Nanobody design against a ChlI/MoxR AAA lid domain

The target was an archaeal ChlI/MoxR AAA lid domain-containing protein: MPLSEEHRKYALKLVSATRPKEGNIASQYLDYGASPRASIGLVLAAKARALIQGRNYVSQKDVEAMAYPVLRHRIILNFESERKGTSPDEVIEKIIGGV

The starting nanobody, numbered sequentially along its chain, was: QVQLVESGGGLVQPGGRLRLSCAASGFDLDFWEFQWYRQSPGTERELVAAILWRLGKADYGDSVKGRFTISRDNAKTTVYLEMNSLKPEDTATYYCSAKRRGETYWGRGTQVTVSS

Predicted complex (target, then binder):
Amino acid sequence: MPLSEEHRKYALKLVSATRPKEGNIASQYLDYGASPRASIGLVLAAKARALIQGRNYVSQKDVEAMAYPVLRHRIILNFESERKGTSPDEVIEKIIGGV
Amino acid sequence: QVQLVESGGGLVQPGGRLRLSCAASGFDLDFWEFQWYRQSPGTERELVAAILWRLGKADYGDSVKGRFTISRDNAKTTVYLEMNSLKPEDTATYYCSAKRRGETYWGRGTQVTVSS
Repeated sequence: MPLSEEHRKYALKLVSATRPKEGNIASQYLDYGASPRASIGLVLAAKARALIQGRNYVSQKDVEAMAYPVLRHRIILNFESERKGTSPDEVIEKIIGGV
Repeated sequence: QVQLVESGGGLVQPGGRLRLSCAASGFDLDFWEFQWYRQSPGTERELVAAILWRLGKADYGDSVKGRFTISRDNAKTTVYLEMNSLKPEDTATYYCSAKRRGETYWGRGTQVTVSS
């Protein structure tokens, strides 16, 4: 299988990391994370990005770049994060930096 | 290897200004979080400021908010801490740190002393 399976696994890892669990980044900032089906959308968006840039292959950076628009509206900040003015994008960046 | 080198510390009078620099080398900075910490003898390290490299989003500790500014220069791969209206309570060793994937790298620190 070419690079698409590895990037599918990476997308699933990122989406899974948005789901609050004891001790993870998501639990510090989020009430709810993205559903596992968001990984399908992330892979499709990453493929679209690669195509627009003139490539016939997907890179990890394509998945990372698309994490913001794909996940931004699929995560729900907890009360403390909203009170402090935390944005969804800063949480997504922290999650990518943690995986 | 990841290396962080702080500079810009020194002795300054109350009300003065200093600019600290943290030069980063040996790594791609996307998705790194940079932080300034400070520590006085006998105390725990205190988070002073943090910046998300890619987004440029800054956060500050309550004791320095409004007086200190963290920033970064992509071309020089350097994080800065502008310290204004310095107080004797700001006296400490200031450490730069960089964090990604659960790993934290530390600089050696630079001393800041605020005294008349």

Every structure and binding effect described here was computed, and none was measured.

Candidate 1. The swap E33D, in the binder's CDR1, ranked worse than the starting design. E33 had formed a salt bridge with the target's K94, and the variant could not be placed reliably. Aspartate keeps the charge but is one carbon shorter, so it may have lacked the reach.

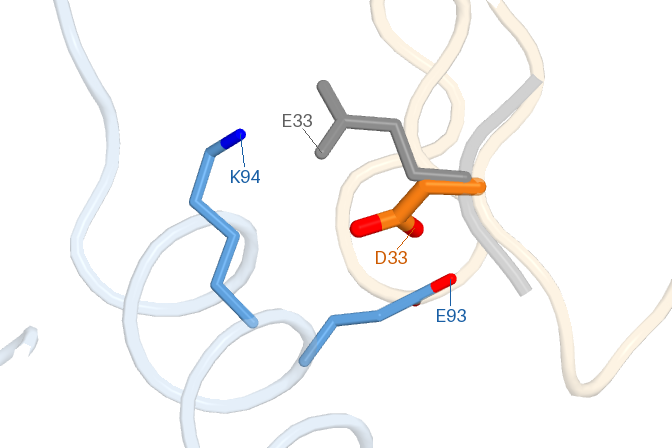
E33D near target E93 and K94, overlaid on the earlier design's pose, with the old side chain gray, the new one orange and target residues blue. Dashes in these pictures mark polar contacts in a single prediction; a bond that most other predictions lack is treated as absent in the text.

Candidate 2. D28L, also in CDR1, scored below the starting design. The aspartate had paired with the target's K61, a charge interaction that leucine cannot offer. No convincing binding mode emerged, which suggested that this salt bridge helped position the loop.

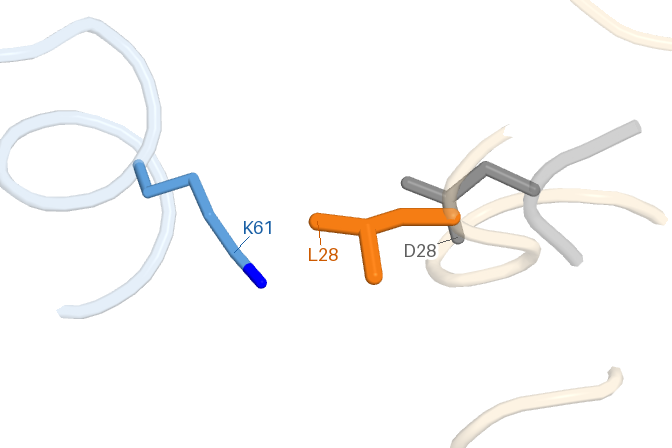
D28L beside the target's K61.

Candidate 3. In CDR2, L55F was expected to hurt binding. L55 had rested against the target's E90 and E93, whose side chains offer short hydrocarbon stretches below their charged tips. With phenylalanine the pose became uncertain, perhaps because a rigid ring fitted that surface poorly.

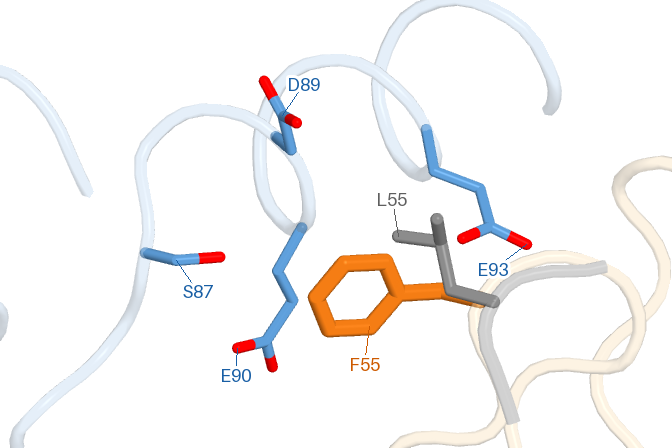
L55F with target S87, D89, E90 and E93.

Candidate 4. L55R, at the same position, ranked worse than the start. A positive charge might seem a natural partner for the target's E90 and E93, but the model found no dependable pose. Leucine's compact, nonpolar shape apparently mattered more here than charge matching.

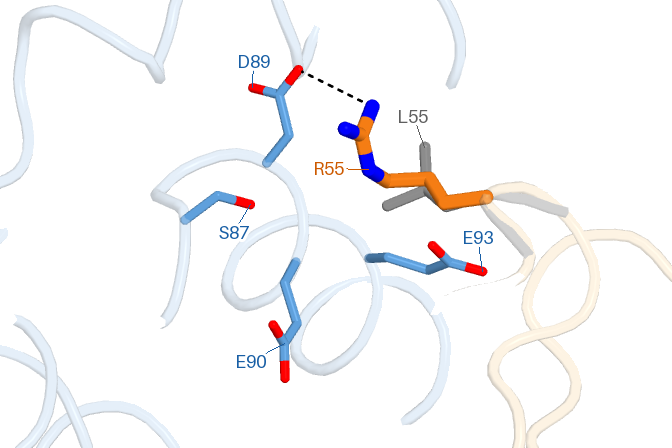
L55R with target S87, D89, E90 and E93.

Candidate 5. The CDR2 swap L52Y scored below the starting design, which remained the running best. L52 had also leaned on the target's E90 and E93, and the tyrosine variant did not settle into a clear pose. Its broad ring may have been too bulky for the space.

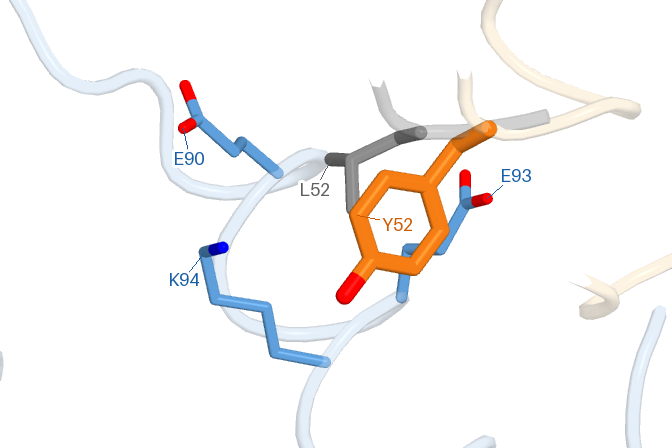
L52Y near target E90, E93 and K94.

Candidate 6. K57H, in CDR2, ranked better and became the running best. Lysine had packed against the target's E90 and formed a salt bridge with it; histidine kept the packing and made a hydrogen bond instead. New hydrogen bonds also linked the binder's L55 backbone to target E93, and binder R101 to the backbone of target V99. The gain may have come from a better seating of the whole binder.

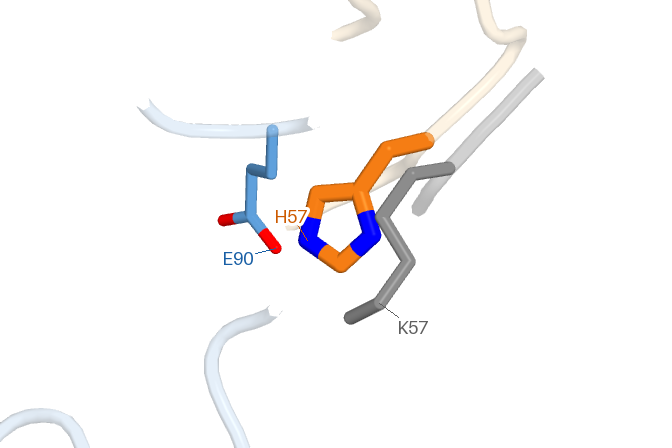
K57H beside the target's E90.

Candidate 7. Together, F31L in CDR1 and L52N in CDR2 scored far below the running best. F31 had lain against the target's E64, Y68, E93 and I96, and L52 against E90, E93 and K94. With one side chain smaller and the other polar, no credible complex was predicted. Lost nonpolar packing was a likely cause, though the blame could not be divided between the swaps.

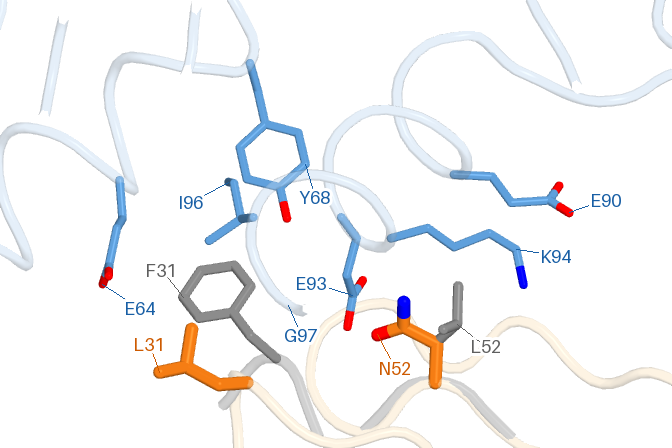
F31L and L52N overlaid on the earlier design's pose, with target E64, Y68, E90, E93, K94 and I96.

Candidate 8. R54G, in CDR2, was expected to help and was carried forward. Glycine gave up arginine's packing on the target's Y68 but retained the backbone hydrogen bond to E93. Binder L52 lost touch with target E90, and binder D59 no longer sat close to that like-charged residue. Relief of this repulsion, or glycine's freedom to adopt unusual backbone angles, could explain the gain.

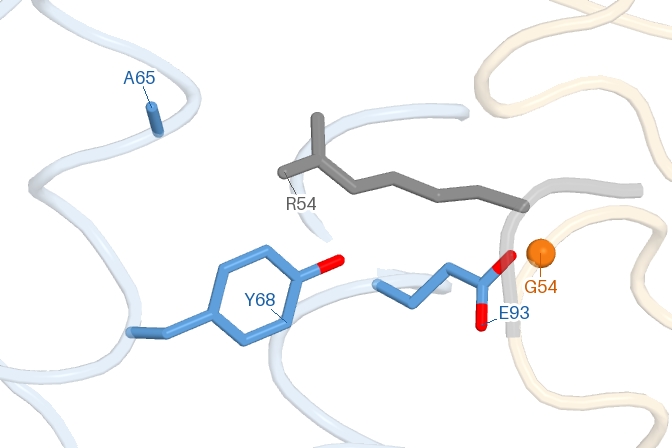
R54G near target A65, Y68 and E93.

Candidate 9. With L52M, the design ranked better again, making this the running best. Methionine packed against the target's E93 and K94, just as leucine had, while binder H57 gained contacts with target Y29 and K94. A flexible, unbranched side chain may have let CDR2 settle closer, in a way the stiff tyrosine could not.

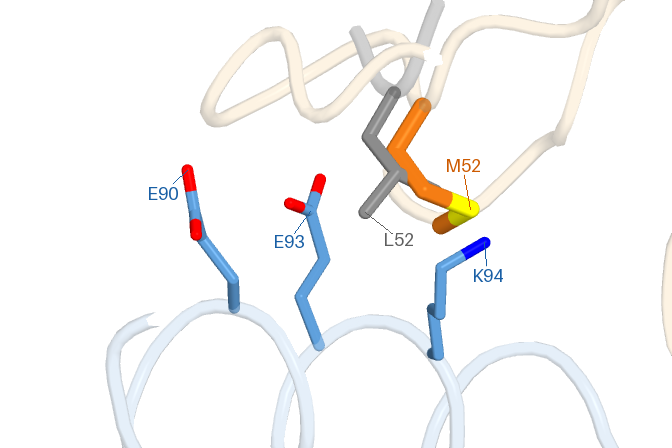
L52M among target E90, E93 and K94.

Candidate 10. R100F, in CDR3, ranked far worse than the running best. Phenylalanine still touched the target's G97 but could not replace the salt bridge that arginine was by then making with E64. Binder H57 also lost contact with target Y29, and binder R101 lost its hydrogen bond to the V99 backbone. The charge pair seemed to steady more than its own corner of the interface.

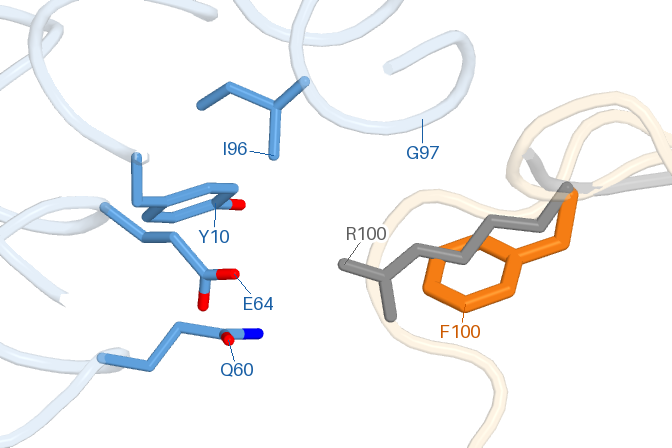
R100F with target Q60, E64, I96 and G97.

Candidate 11. The pair H57L in CDR2 and R101A in CDR3 scored above the running best, and both swaps were kept. Leucine covered the same target residues as histidine: Y29, E90 and K94. Alanine preserved the backbone-to-backbone hydrogen bond with target G97, but shed arginine's salt bridge to E64, its hydrogen bond to Y10 and its contacts with V99. The contacts did not explain the gain, and neither swap was tested alone.

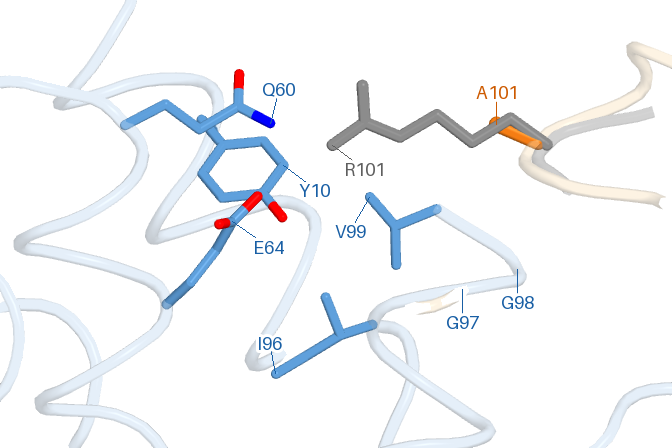
R101A near target Y10, E64, G97 and V99.

Candidate 12. Combining G54R and L55V in CDR2 was expected to hurt badly. The restored arginine made a hydrogen bond to the target's Y68 and a salt bridge with E93, yet the backbone hydrogen bonds from positions 54 and 55 to E93 disappeared. Valine no longer reached target D89, and binder R100 came away from target G97. The new side-chain contacts apparently could not make up for these losses, though either swap might have been responsible.

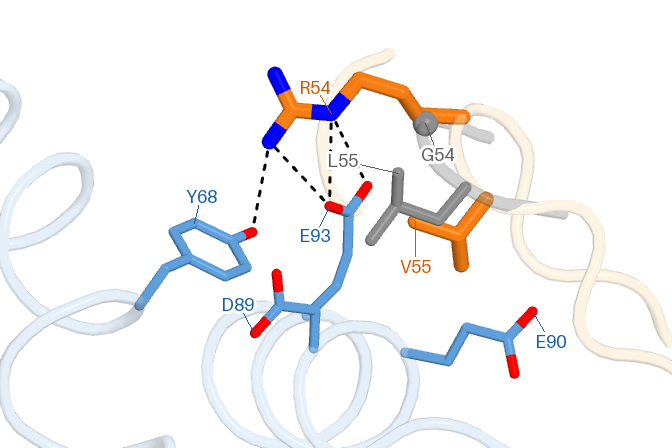
G54R and L55V with target Y68, D89, E90 and E93.

Candidate 13. W53K, in CDR2, scored far below the running best. The tryptophan had only grazed the target's E93, yet the lysine variant had no trustworthy pose. So slight a contact could not account for the drop; the large ring may have supported the binder's own loop structure.

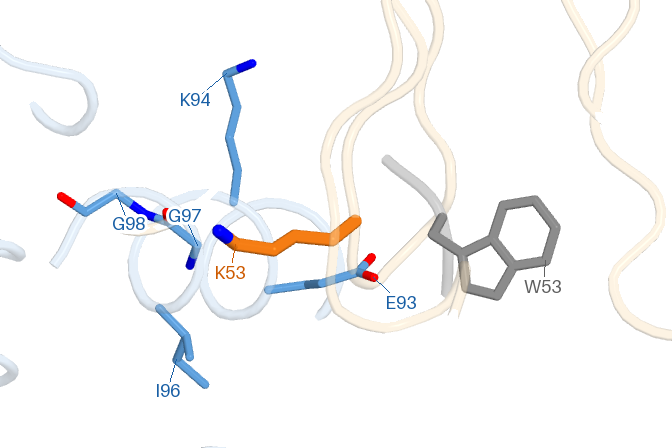
W53K overlaid on the earlier design's pose, near target E93, K94, I96 and G97.

Candidate 14. G56N, further along CDR2, ranked worse than the running best. Glycine and asparagine each made only glancing contact with the target's E93, so the interface offered no clear explanation. The loop's turn may simply have preferred glycine's flexibility.

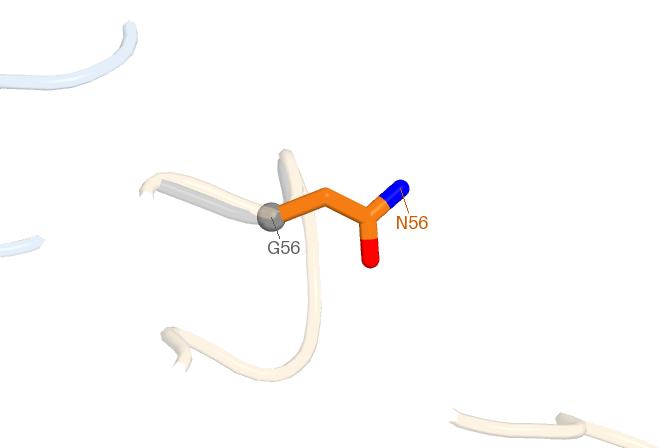
G56N, with no target residue close enough to be drawn.

Candidate 15. On its own, the CDR1 swap F31L was expected to hurt. Leucine stayed against the target's E64 and I96 but lost phenylalanine's contact with E93, and binder R100 no longer packed on target G97. A smaller hydrophobic side chain seemed to fill this site only partly.

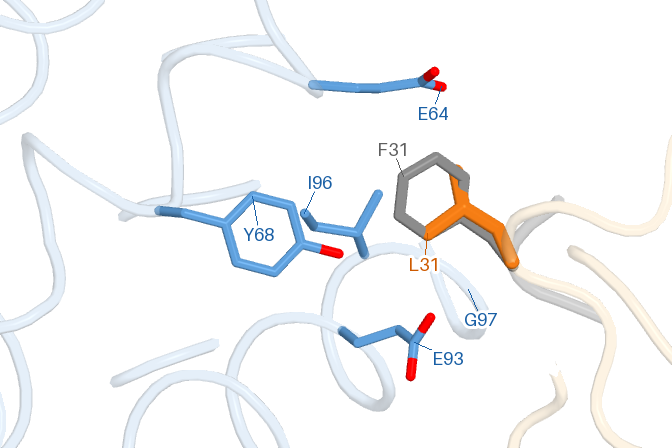
F31L with target E64, Y68, E93, I96 and G97.

Candidate 16. E33K, in CDR1, ranked far worse than the running best. It put a positive charge where glutamate had paired with the target's K94, and the binder's placement became unreliable. Repulsion between the lysines was the likely cause. Taken with E33D, this suggested that both the charge and the length of glutamate mattered.

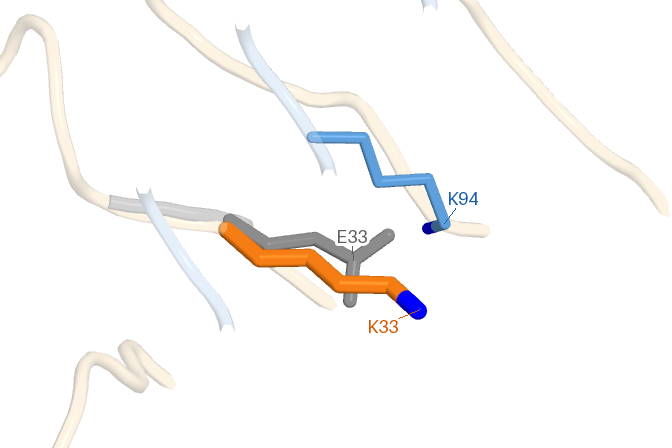
E33K overlaid on the earlier design's pose, beside the target's K94.

Candidate 17. F31G scored far below the running best. Without the ring, the packing on the target's E64, E93 and I96 gave way to faint contact with E93 and G97. The drop was larger than with leucine, consistent with a site that rewards nonpolar bulk.

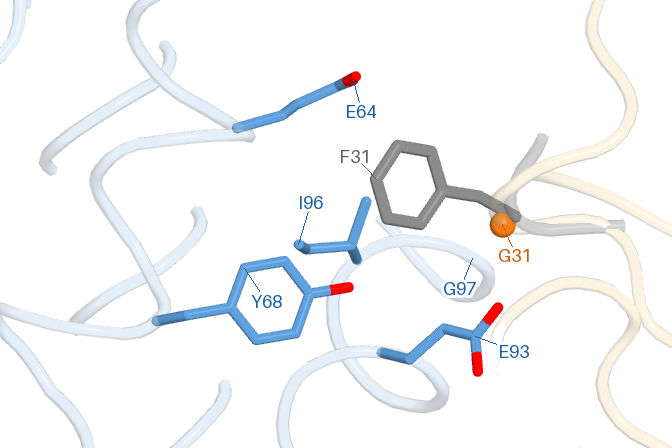
F31G with target E64, Y68, E93, I96 and G97.

Candidate 18. F31Q in CDR1 with G54S in CDR2 ranked far worse than the running best. F31 had packed on the target's E64, E93 and I96, and the G54 backbone had hydrogen-bonded to E93; the variant yielded no well-defined pose. Polar glutamine was probably a poor substitute for the ring, although serine may also have disturbed CDR2.

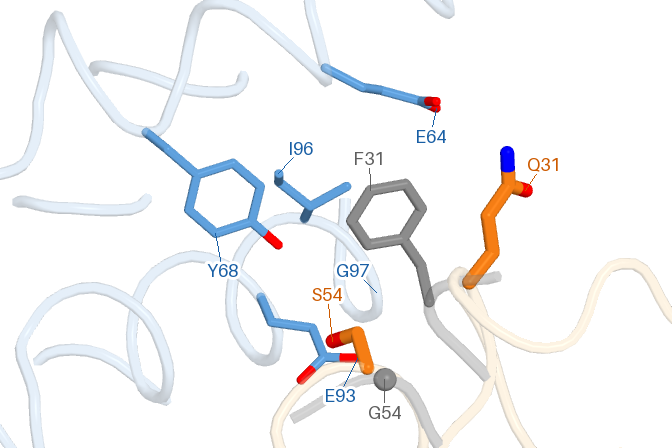
F31Q and G54S overlaid on the earlier design's pose, with target E64, Y68, E93, I96 and G97.

The overall best was candidate 11, which differed from the start by L52M, R54G, K57L and R101A. It ranked far better than the starting design, and its interface was predicted with confidence.

Its sequence was: QVQLVESGGGLVQPGGRLRLSCAASGFDLDFWEFQWYRQSPGTERELVAAIMWGLGLADYGDSVKGRFTISRDNAKTTVYLEMNSLKPEDTATYYCSAKRAGETYWGRGTQVTVSS

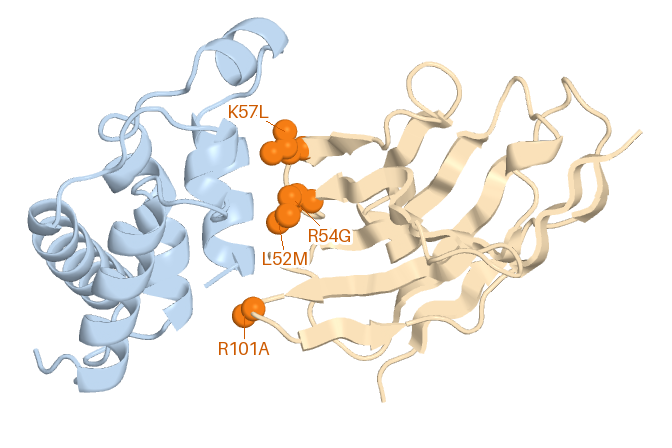
The final complex, with the target pale blue, the binder pale orange and the side chains that differ from the start shown as orange spheres.

The predictions favored a binder that covered the target's helix from D89 to G97 with nonpolar side chains and backbone hydrogen bonds, supported by well-placed salt bridges. Those bridges joined binder D28 to target K61, binder E33 to target K94, and binder R100 to target E64. Removing, shortening or reversing a charged side chain at these positions was expected to hurt.

For packing, the predictions favored the binder's aromatic F31 against target E64, E93 and I96, flexible M52 against E93 and K94, and L55 against D89, E90 and E93. Binder L57 lay against target Y29, E90 and K94, though its benefit was seen only together with R101A. The backbone of binder G54 and L55 bonded to target E93, and that of A101 to target G97, with no long arginine needed at 54 or 101.

The changes to avoid were a smaller side chain at binder position 31, an aromatic ring at 52 or 55, and arginine at 55, however acidic the target looked there. W53 and G56 were also best left alone, despite hardly touching the target.